Client: The target is ditrans,polycis-undecaprenyl-diphosphate synthase ((2E,6E)-farnesyl-diphosphate specific) from Pseudomonadota: MDGNGRWAKARHISRTLGHRKGVESAREIISACQRFNIKVLTLFAFGMENWKRPSKEVRNLFRLFYLVLRKDIARIHQDNIRLRIIGDRTIFAPALINAISDAEAMTAHNTGLVLNIAVNYSGRWDLLQAVRKVCHTHQANAMEITEAAFTEHLCLHALPEPDLFIRTGGVQRISNFMLWELAYTEFFFTPTLWPDFTSDELAGALASYAKCERRFGLTGDQLG

The starting minibinder is: MSDRSDLTPEEQEVEFRLLERAIQADDVDDAAFEAADLYEDGESTLEELRRIASSPEELRKFAQ

The predicted pose of the binder on its target:
Amino acid sequence: MDGNGRWAKARHISRTLGHRKGVESAREIISACQRFNIKVLTLFAFGMENWKRPSKEVRNLFRLFYLVLRKDIARIHQDNIRLRIIGDRTIFAPALINAISDAEAMTAHNTGLVLNIAVNYSGRWDLLQAVRKVCHTHQANAMEITEAAFTEHLCLHALPEPDLFIRTGGVQRISNFMLWELAYTEFFFTPTLWPDFTSDELAGALASYAKCERRFGLTGDQLG
Amino acid sequence: MSDRSDLTPEEQEVEFRLLERAIQADDVDDAAFEAADLYEDGESTLEELRRIASSPEELRKFAQ
Repeated sequence: MDGNGRWAKARHISRTLGHRKGVESAREIISACQRFNIKVLTLFAFGMENWKRPSKEVRNLFRLFYLVLRKDIARIHQDNIRLRIIGDRTIFAPALINAISDAEAMTAHNTGLVLNIAVNYSGRWDLLQAVRKVCHTHQANAMEITEAAFTEHLCLHALPEPDLFIRTGGVQRISNFMLWELAYTEFFFTPTLWPDFTSDELAGALASYAKCERRFGLTGDQLG
Repeated sequence: MSDRSDLTPEEQEVEFRLLERAIQADDVDDAAFEAADLYEDGESTLEELRRIASSPEELRKFAQ
């Protein structure tokens, strides 16, 4: 057993380092958002399309999510952060569902940064689940469903629409993240990979946003 | 064996017990992931994983 990690260690170290580096980047960005007085941060951690990844990778991502949630929640609460986990949790193990519910309940009345973590989320799913809920409420009067009645059922209702969407990793697409909410959002695309995305990178994206604000005229008070 | 996509209820229970030990002990997250990976790769047994998950002290011993 003392030499047990030699040949498996490269696989475990590579997997663990990548996952932990991504978590450390998330922690740094959360802290930077507090310093920059950002009001709402939404992190896209796992999309519904990501179930196509190797099952071992997916299981390790959910193990890491559970550990990070359980270990960090007391500090998140102490920092006055309101945590919300958005996405379809109906398929999660009961222990994970309970950990999420407890974390949301603990932080529900916090008045600082609103932190949304998207896990098993997609924009198309969010729209469809909102449609189902509003149709259930308006069953006999479907043609009278208003935009306001519909949007009440979106995962991010009651929050400001995003001002800035940041996509790392060198791609220029939404990838089914948010759909409805992005109608007026400024987009920032960077080749930087998420584990390397620092507070300095965030500051650069915010500076780029500030330049674009002059061209549109109507988005300046929506920052954060 | 290691490419199975589903865990049985028994496997799930052992896995969450293992993660609880990683929460209780300092600096053993990597060891918990390694223990789970060895089982999924077919290089250990559920009985061995259950033993590692039995206490924070056993997980710490596995971590060395």

Consultant: All structures and binding outcomes here are computer predictions, not measurements.

Client: The first mutant swaps two binder residues, Leu38Gln in helix 2 and Gln64Leu at the tail. Neither original keeps steady contact with the target. True or false: predicted affinity rises.

Consultant: False; it stays about level. The replacements make no lasting contact either, which probably explains why. The starting sequence remains the working design.

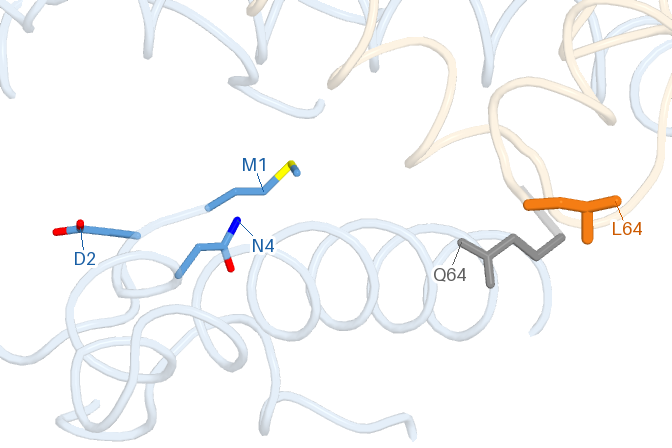
Gln64Leu is shown with target Met1, Asp2 and Asn4, with the old side chain gray, the new one orange and target residues blue. Dashes in these pictures mark polar contacts in a single prediction; the text follows the consensus of the predictions, so the two can differ.

Client: Phe16 in helix 1 rests against target Tyr66, Ala93 and Ala95, while Ala36 in helix 2 grazes target Arg63. What's the verdict on Phe16Tyr with Ala36Val?

Consultant: Favourable: predicted binding improves. Tyr16 keeps the same partners, and Val36 sits against Arg63. The larger valine may fill a gap beside the arginine's hydrocarbon stem, though either swap could be responsible. Both enter the working design.

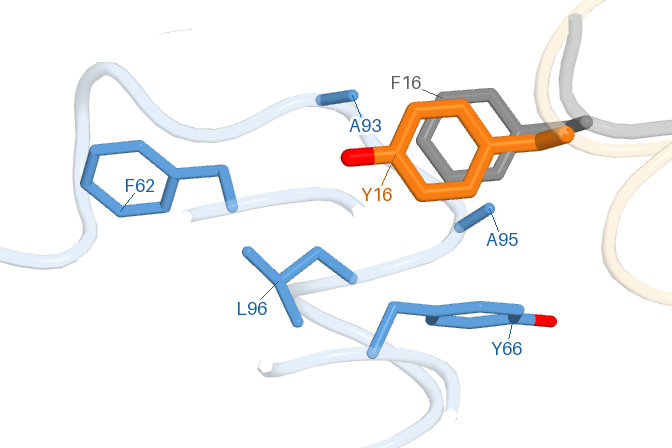
Phe16Tyr is shown with target Tyr66, Ala93 and Ala95.

Client: In helix 1, Glu15 lies against target Arg63 and forms a salt bridge with it, while Glu20 pairs with target Arg70. Is the Glu15Asp, Glu20Met mutant likely to gain or lose affinity?

Consultant: Likely to lose it. Asp15 retains the Arg63 contacts, but Met20 only brushes target Tyr66 and Arg70. Leaving Arg70 without that polar partner may hurt, as may the shorter reach of aspartate. Neither swap is kept.

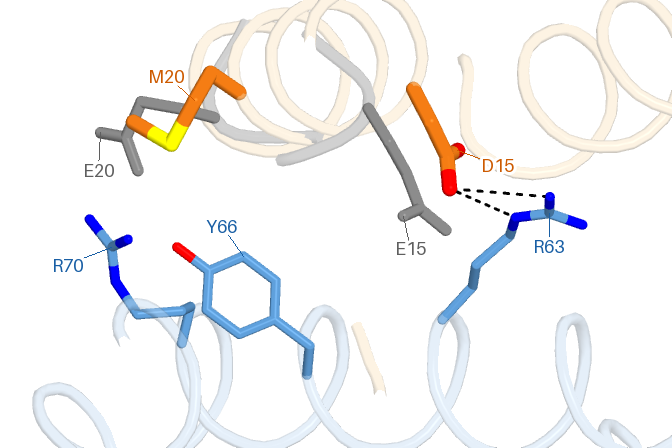
Glu15Asp and Glu20Met are shown with target Arg63, Tyr66 and Arg70.

Client: Arg4, in the binder's opening loop, skims target Trp51, Ser55 and Arg59. Asp29 in helix 2 touches target Leu67 and pairs with Lys71. Up, down or flat: binding after Arg4Leu and Asp29Trp?

Consultant: Down, in the prediction. Leu4 meets target Trp51 and Phe62, and Trp29 covers target Leu64, Leu67, Val68 and Lys71. The added hydrophobic contact may not repay the loss of Asp29's salt bridge and some packing elsewhere. The working design stands.

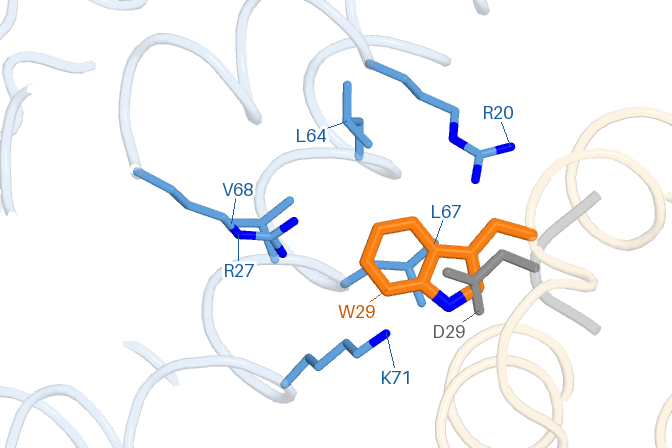
Asp29Trp is shown with target Leu64, Leu67, Val68 and Lys71.

Client: Next, Arg4Ile replaces that lightly engaged loop arginine, and Val36Glu replaces the valine against target Arg63. True or false: these boost affinity.

Consultant: False; predicted affinity falls, so both are dropped. The mutant has no reliable placement on the target, so contacts cannot explain the loss. An acid placed near an arginine is evidently no guarantee of a gain.

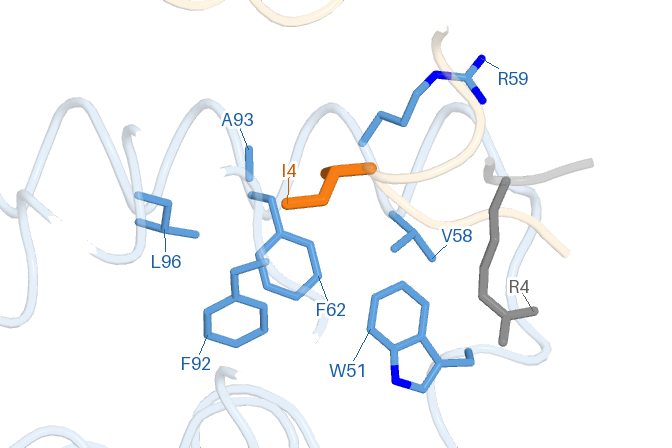
Arg4Ile, laid onto the earlier design's pose, is shown with target Trp51, Arg59 and Phe62.

Client: Leu19 in helix 1 nestles among target Arg63, Tyr66 and Leu67. What's the verdict on Leu19His, together with Arg4Tyr at the same peripheral loop position?

Consultant: Unfavourable, with far weaker predicted binding, and neither is kept. The pose is too uncertain to assign contacts. Polar histidine may suit the leucine's greasy site poorly, but the tyrosine could also contribute.

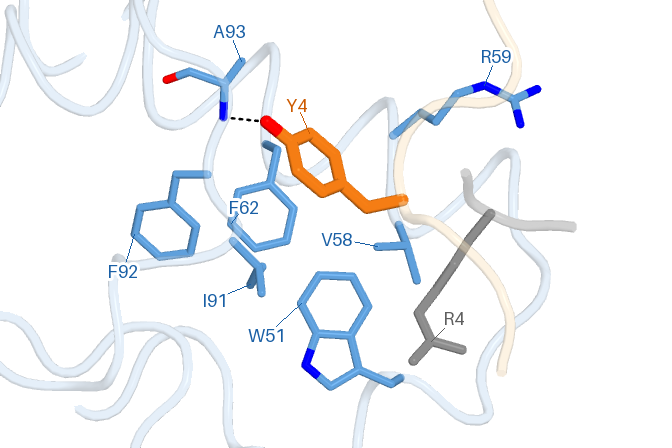
Arg4Tyr is shown with target Trp51, Arg59 and Phe62.

Client: Ser5 in the binder's loop has no steady partner, and Val36 leans on target Arg63. Would you expect Ser5Glu with Val36Met to gain or lose affinity?

Consultant: I'd expect a gain. Glu5 makes a backbone hydrogen bond with target Arg59, and Met36 keeps the Arg63 contact. Flexible methionine may fit along the arginine better, and an extra acid may suit this basic surface, but their shares are unclear. Both join the working design.

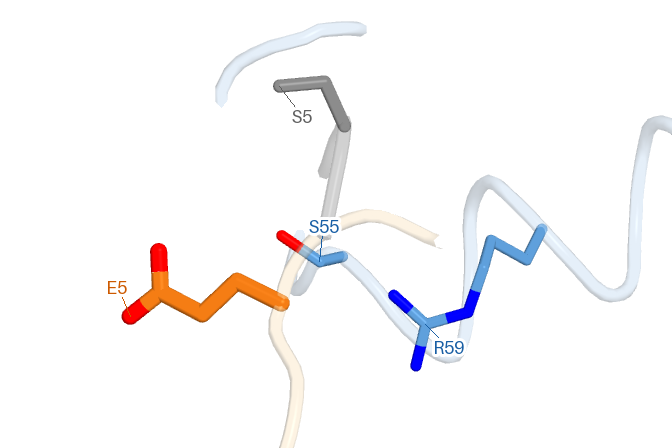
Ser5Glu is shown with target Ser55 and Arg59, with the old binder laid onto the new pose.

Client: Binder Tyr16 now contacts target Tyr66, Ala93, Ala95 and Leu96. Glu40 in helix 2 bridges target Arg59 and Arg63. Up, down or flat after Tyr16Glu and Glu40Leu?

Consultant: Predicted binding goes sharply down. The binder shifts, with Glu16 touching only Ala95 and Leu40 resting on Arg59 without any charge pairing. Losing the ring's coverage and the salt bridges together probably costs too much. Both are discarded.

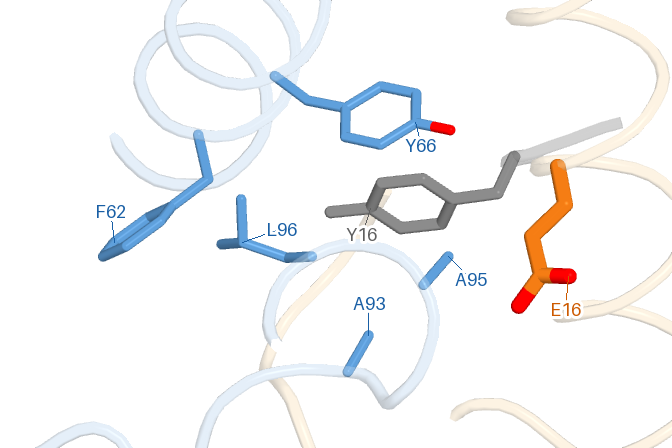
Tyr16Glu is shown with target Tyr66, Ala93, Ala95 and Leu96.

Client: Binder Glu15 pairs with target Arg63, and Asp41 in helix 2 with target Lys56. True or false: Glu15Asn with Asp41Glu raises affinity.

Consultant: False; computed affinity drops steeply, and the working design stands. Glu41 preserves its salt bridge, whereas Asn15 offers Arg63 only a hydrogen bond. Lost charge and packing at position 15 seem the likelier cause, although that swap isn't isolated.

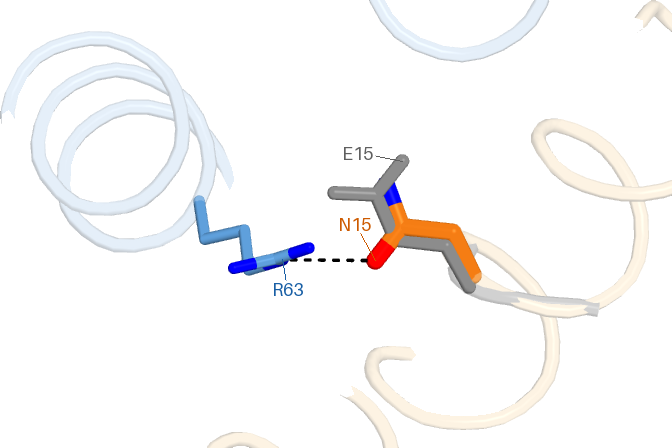
Glu15Asn is shown with target Arg63.

Client: In helix 1, Gln12 just reaches target Ala93, and Ala22 grazes target Leu67 and Lys71. What's the verdict on Gln12Thr with Ala22Phe?

Consultant: Unfavourable, with much weaker modelled binding. Thr12 remains marginal. Phe22 settles on Leu67, while binder Asp29 loses both its Leu67 contact and its Lys71 salt bridge. The ring may crowd Asp29 out, and threonine, branched near the backbone, may strain the helix. Neither is kept.

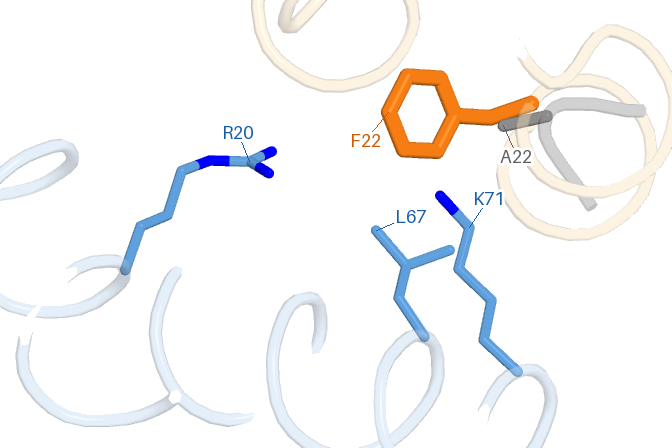
Ala22Phe is shown with target Arg20, Leu67 and Lys71.

Client: Binder Tyr16 covers the patch around target Tyr66 and Ala95, and Ile23 in helix 1 touches target Leu67, Arg70 and Lys71. Is Tyr16Gln with Ile23Val likely to gain or lose affinity?

Consultant: Likely neither; predicted affinity holds. Gln16 hydrogen-bonds to Tyr66 and touches Ala95, while Val23 keeps only Arg70. New backbone hydrogen bonds from binder Ala22 and Ala25 to Lys71 may help offset the lost packing. A ring at 16 seems dispensable here, but the working design is unchanged.

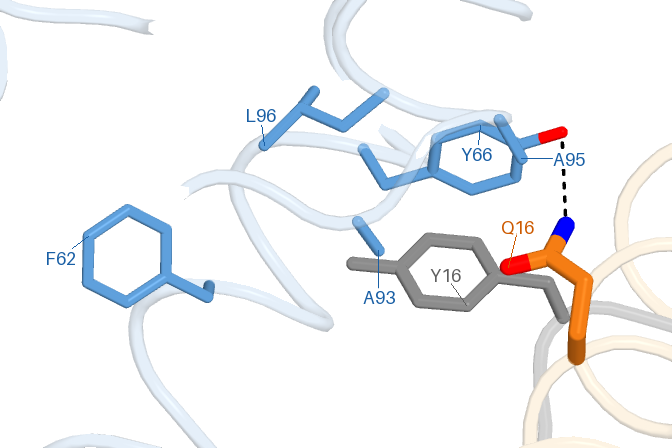
Tyr16Gln is shown with target Tyr66, Ala93, Ala95 and Leu96.

Client: Phe33 in helix 2 spans target Arg20, Asn60, Arg63, Leu64 and Leu67, while binder Arg4 currently has no stable contact. Up, down or flat after Arg4His and Phe33Gln?

Consultant: Down, as modelled, so both are dropped. His4 stays unengaged. Gln33 touches Asn60 and hydrogen-bonds to Arg63 but leaves both leucines, suggesting that a polar bond cannot replace the ring's broad hydrophobic coverage.

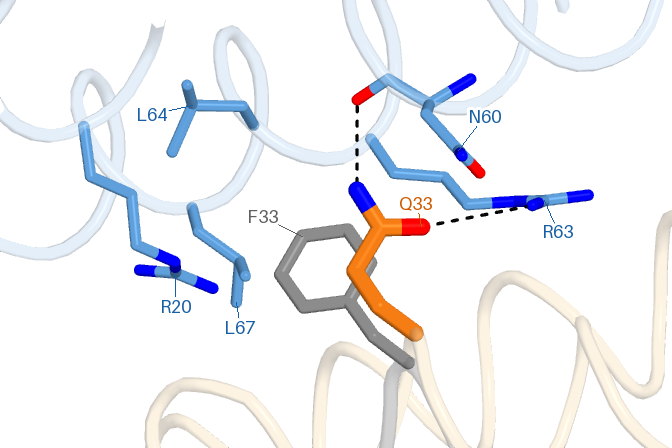
Phe33Gln is shown with target Arg20, Asn60, Arg63, Leu64 and Leu67.

Client: Asp6 in the binder's loop lacks a steady partner, and Leu19 lies against target Arg63, Tyr66 and Leu67. True or false: Asp6Glu with Leu19Phe boosts affinity.

Consultant: False; predicted affinity stays about level. Glu6 brushes target Arg59. Phe19 keeps Arg63 and Tyr66, though both it and binder Phe33 lose Leu67. The site seems to tolerate a larger hydrophobic group without obvious benefit. Neither is carried forward.

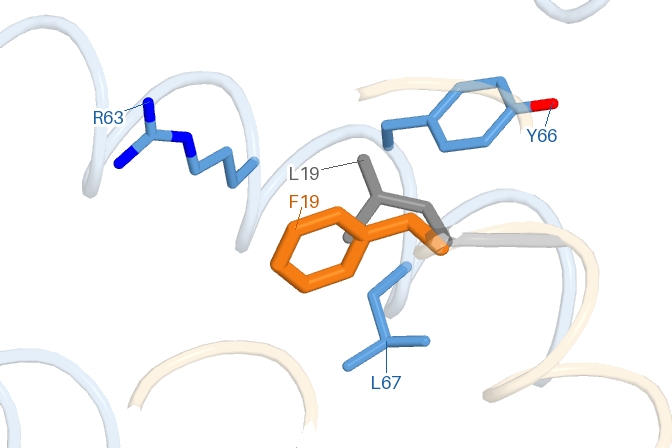
Leu19Phe is shown with target Arg63, Tyr66 and Leu67.

Client: What's the verdict on Phe33Ile with Glu40Leu? They replace the binder's ring over target Leu64 and Leu67, and its acid between target Arg59 and Arg63.

Consultant: Unfavourable, with weaker predicted binding. Ile33 reaches only target Asn60, and Leu40 hardly meets either arginine. Hydrophobicity alone seems insufficient: position 33 probably needs breadth and position 40 charge. The working design stands.

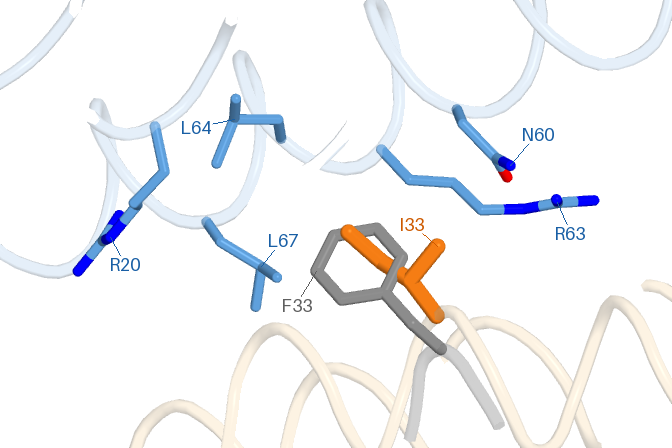
Phe33Ile is shown with target Asn60, Arg63, Leu64 and Leu67.

Client: Met1 at the binder's tip skims target Ser55, and Glu15 has its salt bridge with target Arg63. Should Met1Ser with Glu15Gln gain or lose affinity?

Consultant: It is predicted to lose a great deal, so neither is kept. Ser1 makes no lasting contact. Gln15 still lies against Arg63 and hydrogen-bonds to it. Glutamine is nearly the same shape as glutamate, so the missing charge is the main suspect, though Met1Ser may contribute.

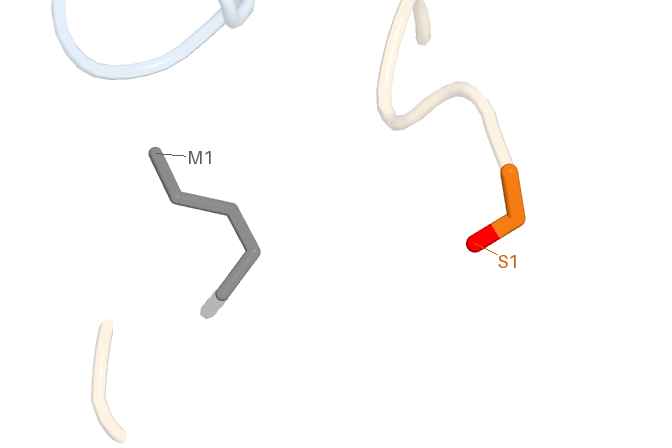
Met1Ser is shown with the old binder laid onto the new pose and no target residue near enough to draw.

Client: Binder Asp6 has no regular contact, and Glu20 pairs with target Arg70. Up, down or flat after Asp6Glu and Glu20Asn?

Consultant: Predicted binding goes up, and both enter the working design. Glu6 only grazes target Arg59, while Asn20 trades the salt bridge for hydrogen bonds to target Tyr66 and Arg70. The short amide may fit that pair well. Asp6Glu brings no net gain alongside Leu19Phe, which points toward Asn20 without proving it.

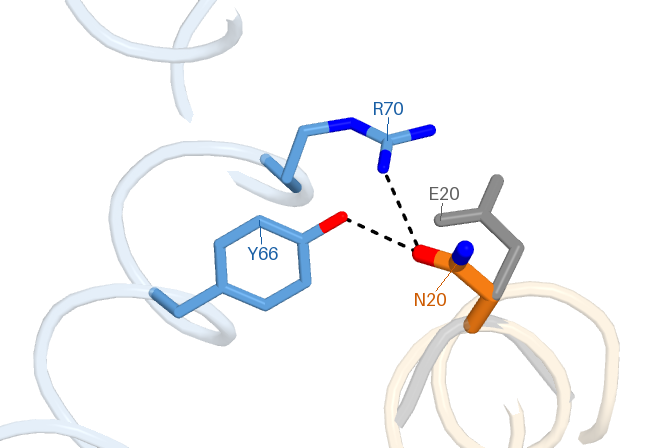
Glu20Asn is shown with target Tyr66 and Arg70.

Client: Binder Glu15 and Leu19 both touch target Arg63, and the leucine also meets target Tyr66 and Leu67. True or false: Glu15Asp with Leu19Met improves affinity.

Consultant: False; computed affinity falls a long way, and both are rejected. The replacements keep the same partners, salt bridge included, so the contacts don't explain it. Both mutants carrying Asp15 fare worse, hinting that length matters there as well as charge.

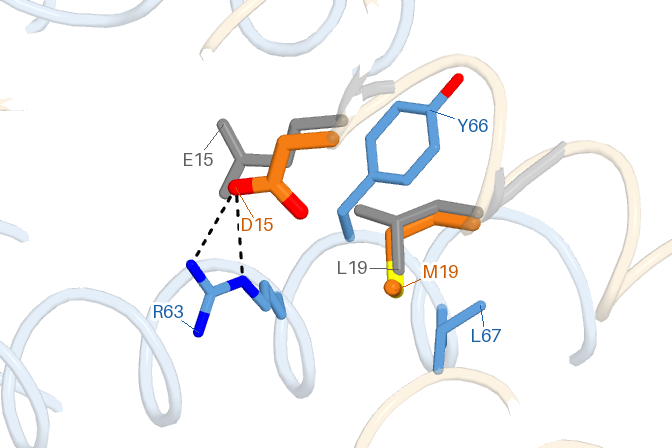
Leu19Met and Glu15Asp are shown with target Arg63, Tyr66 and Leu67.

Client: Binder Glu5 has a backbone hydrogen bond with target Arg59, and Ala22 lightly touches target Leu67 and Lys71. What's the verdict on Glu5Tyr with Ala22Leu?

Consultant: Neutral; predicted binding is about the same, and neither is adopted. Tyr5 keeps the bond and lies against target Trp51, Val58, Arg59 and Phe62. Leu22 meets Leu67, but binder Asp29 loses Leu67 and Lys71, as it does with Phe22. Gains along the loop may cancel that loss.

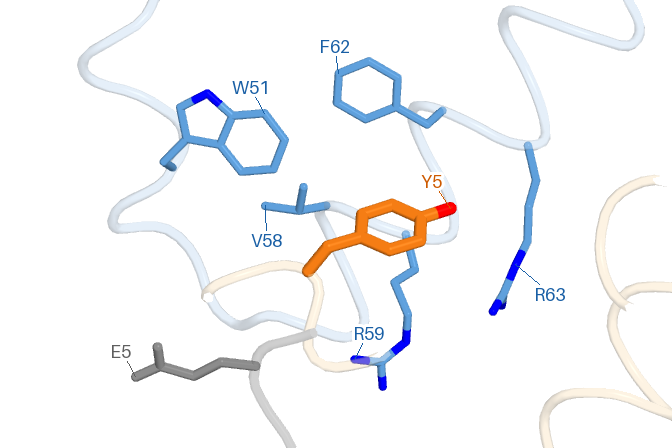
Glu5Tyr is shown with target Trp51, Val58, Arg59 and Phe62, with the old binder laid onto the new pose.

Client: Which design comes out best overall?

Consultant: The working design carrying Ser5Glu, Asp6Glu, Phe16Tyr, Glu20Asn and Ala36Met, the last by way of valine. Its predicted binding is far better than the starting design's, and its interface is modelled with confidence.

Its sequence is: MSDREELTPEEQEVEYRLLNRAIQADDVDDAAFEAMDLYEDGESTLEELRRIASSPEELRKFAQ

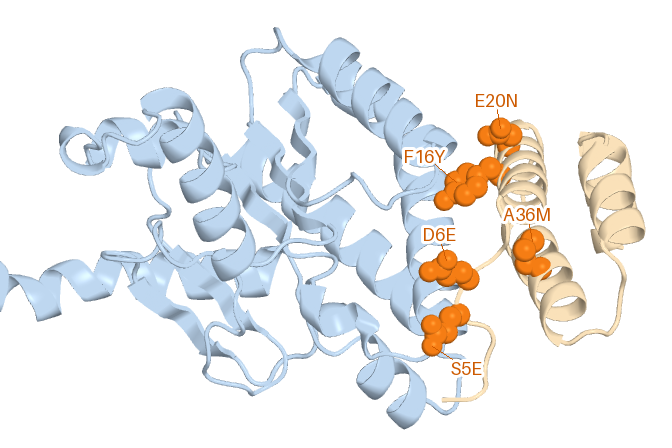
The whole final complex is shown with the target pale blue, the binder pale orange and side chains that differ from the start as orange spheres.

Client: What does this target want from a binder?

Consultant: The predictions favor a hydrophobic centre bordered by acids that meet the target's arginines and lysines. Since the swaps come in pairs, individual preferences are inferences. Binder Leu19, Ile23 and Phe33 cover the area around target Leu64, Tyr66 and Leu67, with a broad ring preferred at 33 and leucine or phenylalanine tolerated at 19. Target Arg63 appears best served by glutamates at binder positions 15 and 40, with methionine or valine alongside at 36.

Around that centre, binder Asp29 pairs with target Lys71, Asp30 with target Arg20, and Asp37 and Asp41 with target Lys56. Near target Tyr66, the predictions favor asparagine at binder position 20 and tyrosine at 16, where glutamine is also tolerated. The binder's opening loop adds backbone hydrogen bonds with target Arg59.

They argue against shortening or neutralizing the binder's Glu15, replacing its acids at 29 or 40 with hydrophobic groups, shrinking Phe33, or putting histidine at 19 or glutamate at 16 or 36. Position 22 is probably best kept small, leaving Asp29 room to reach the target.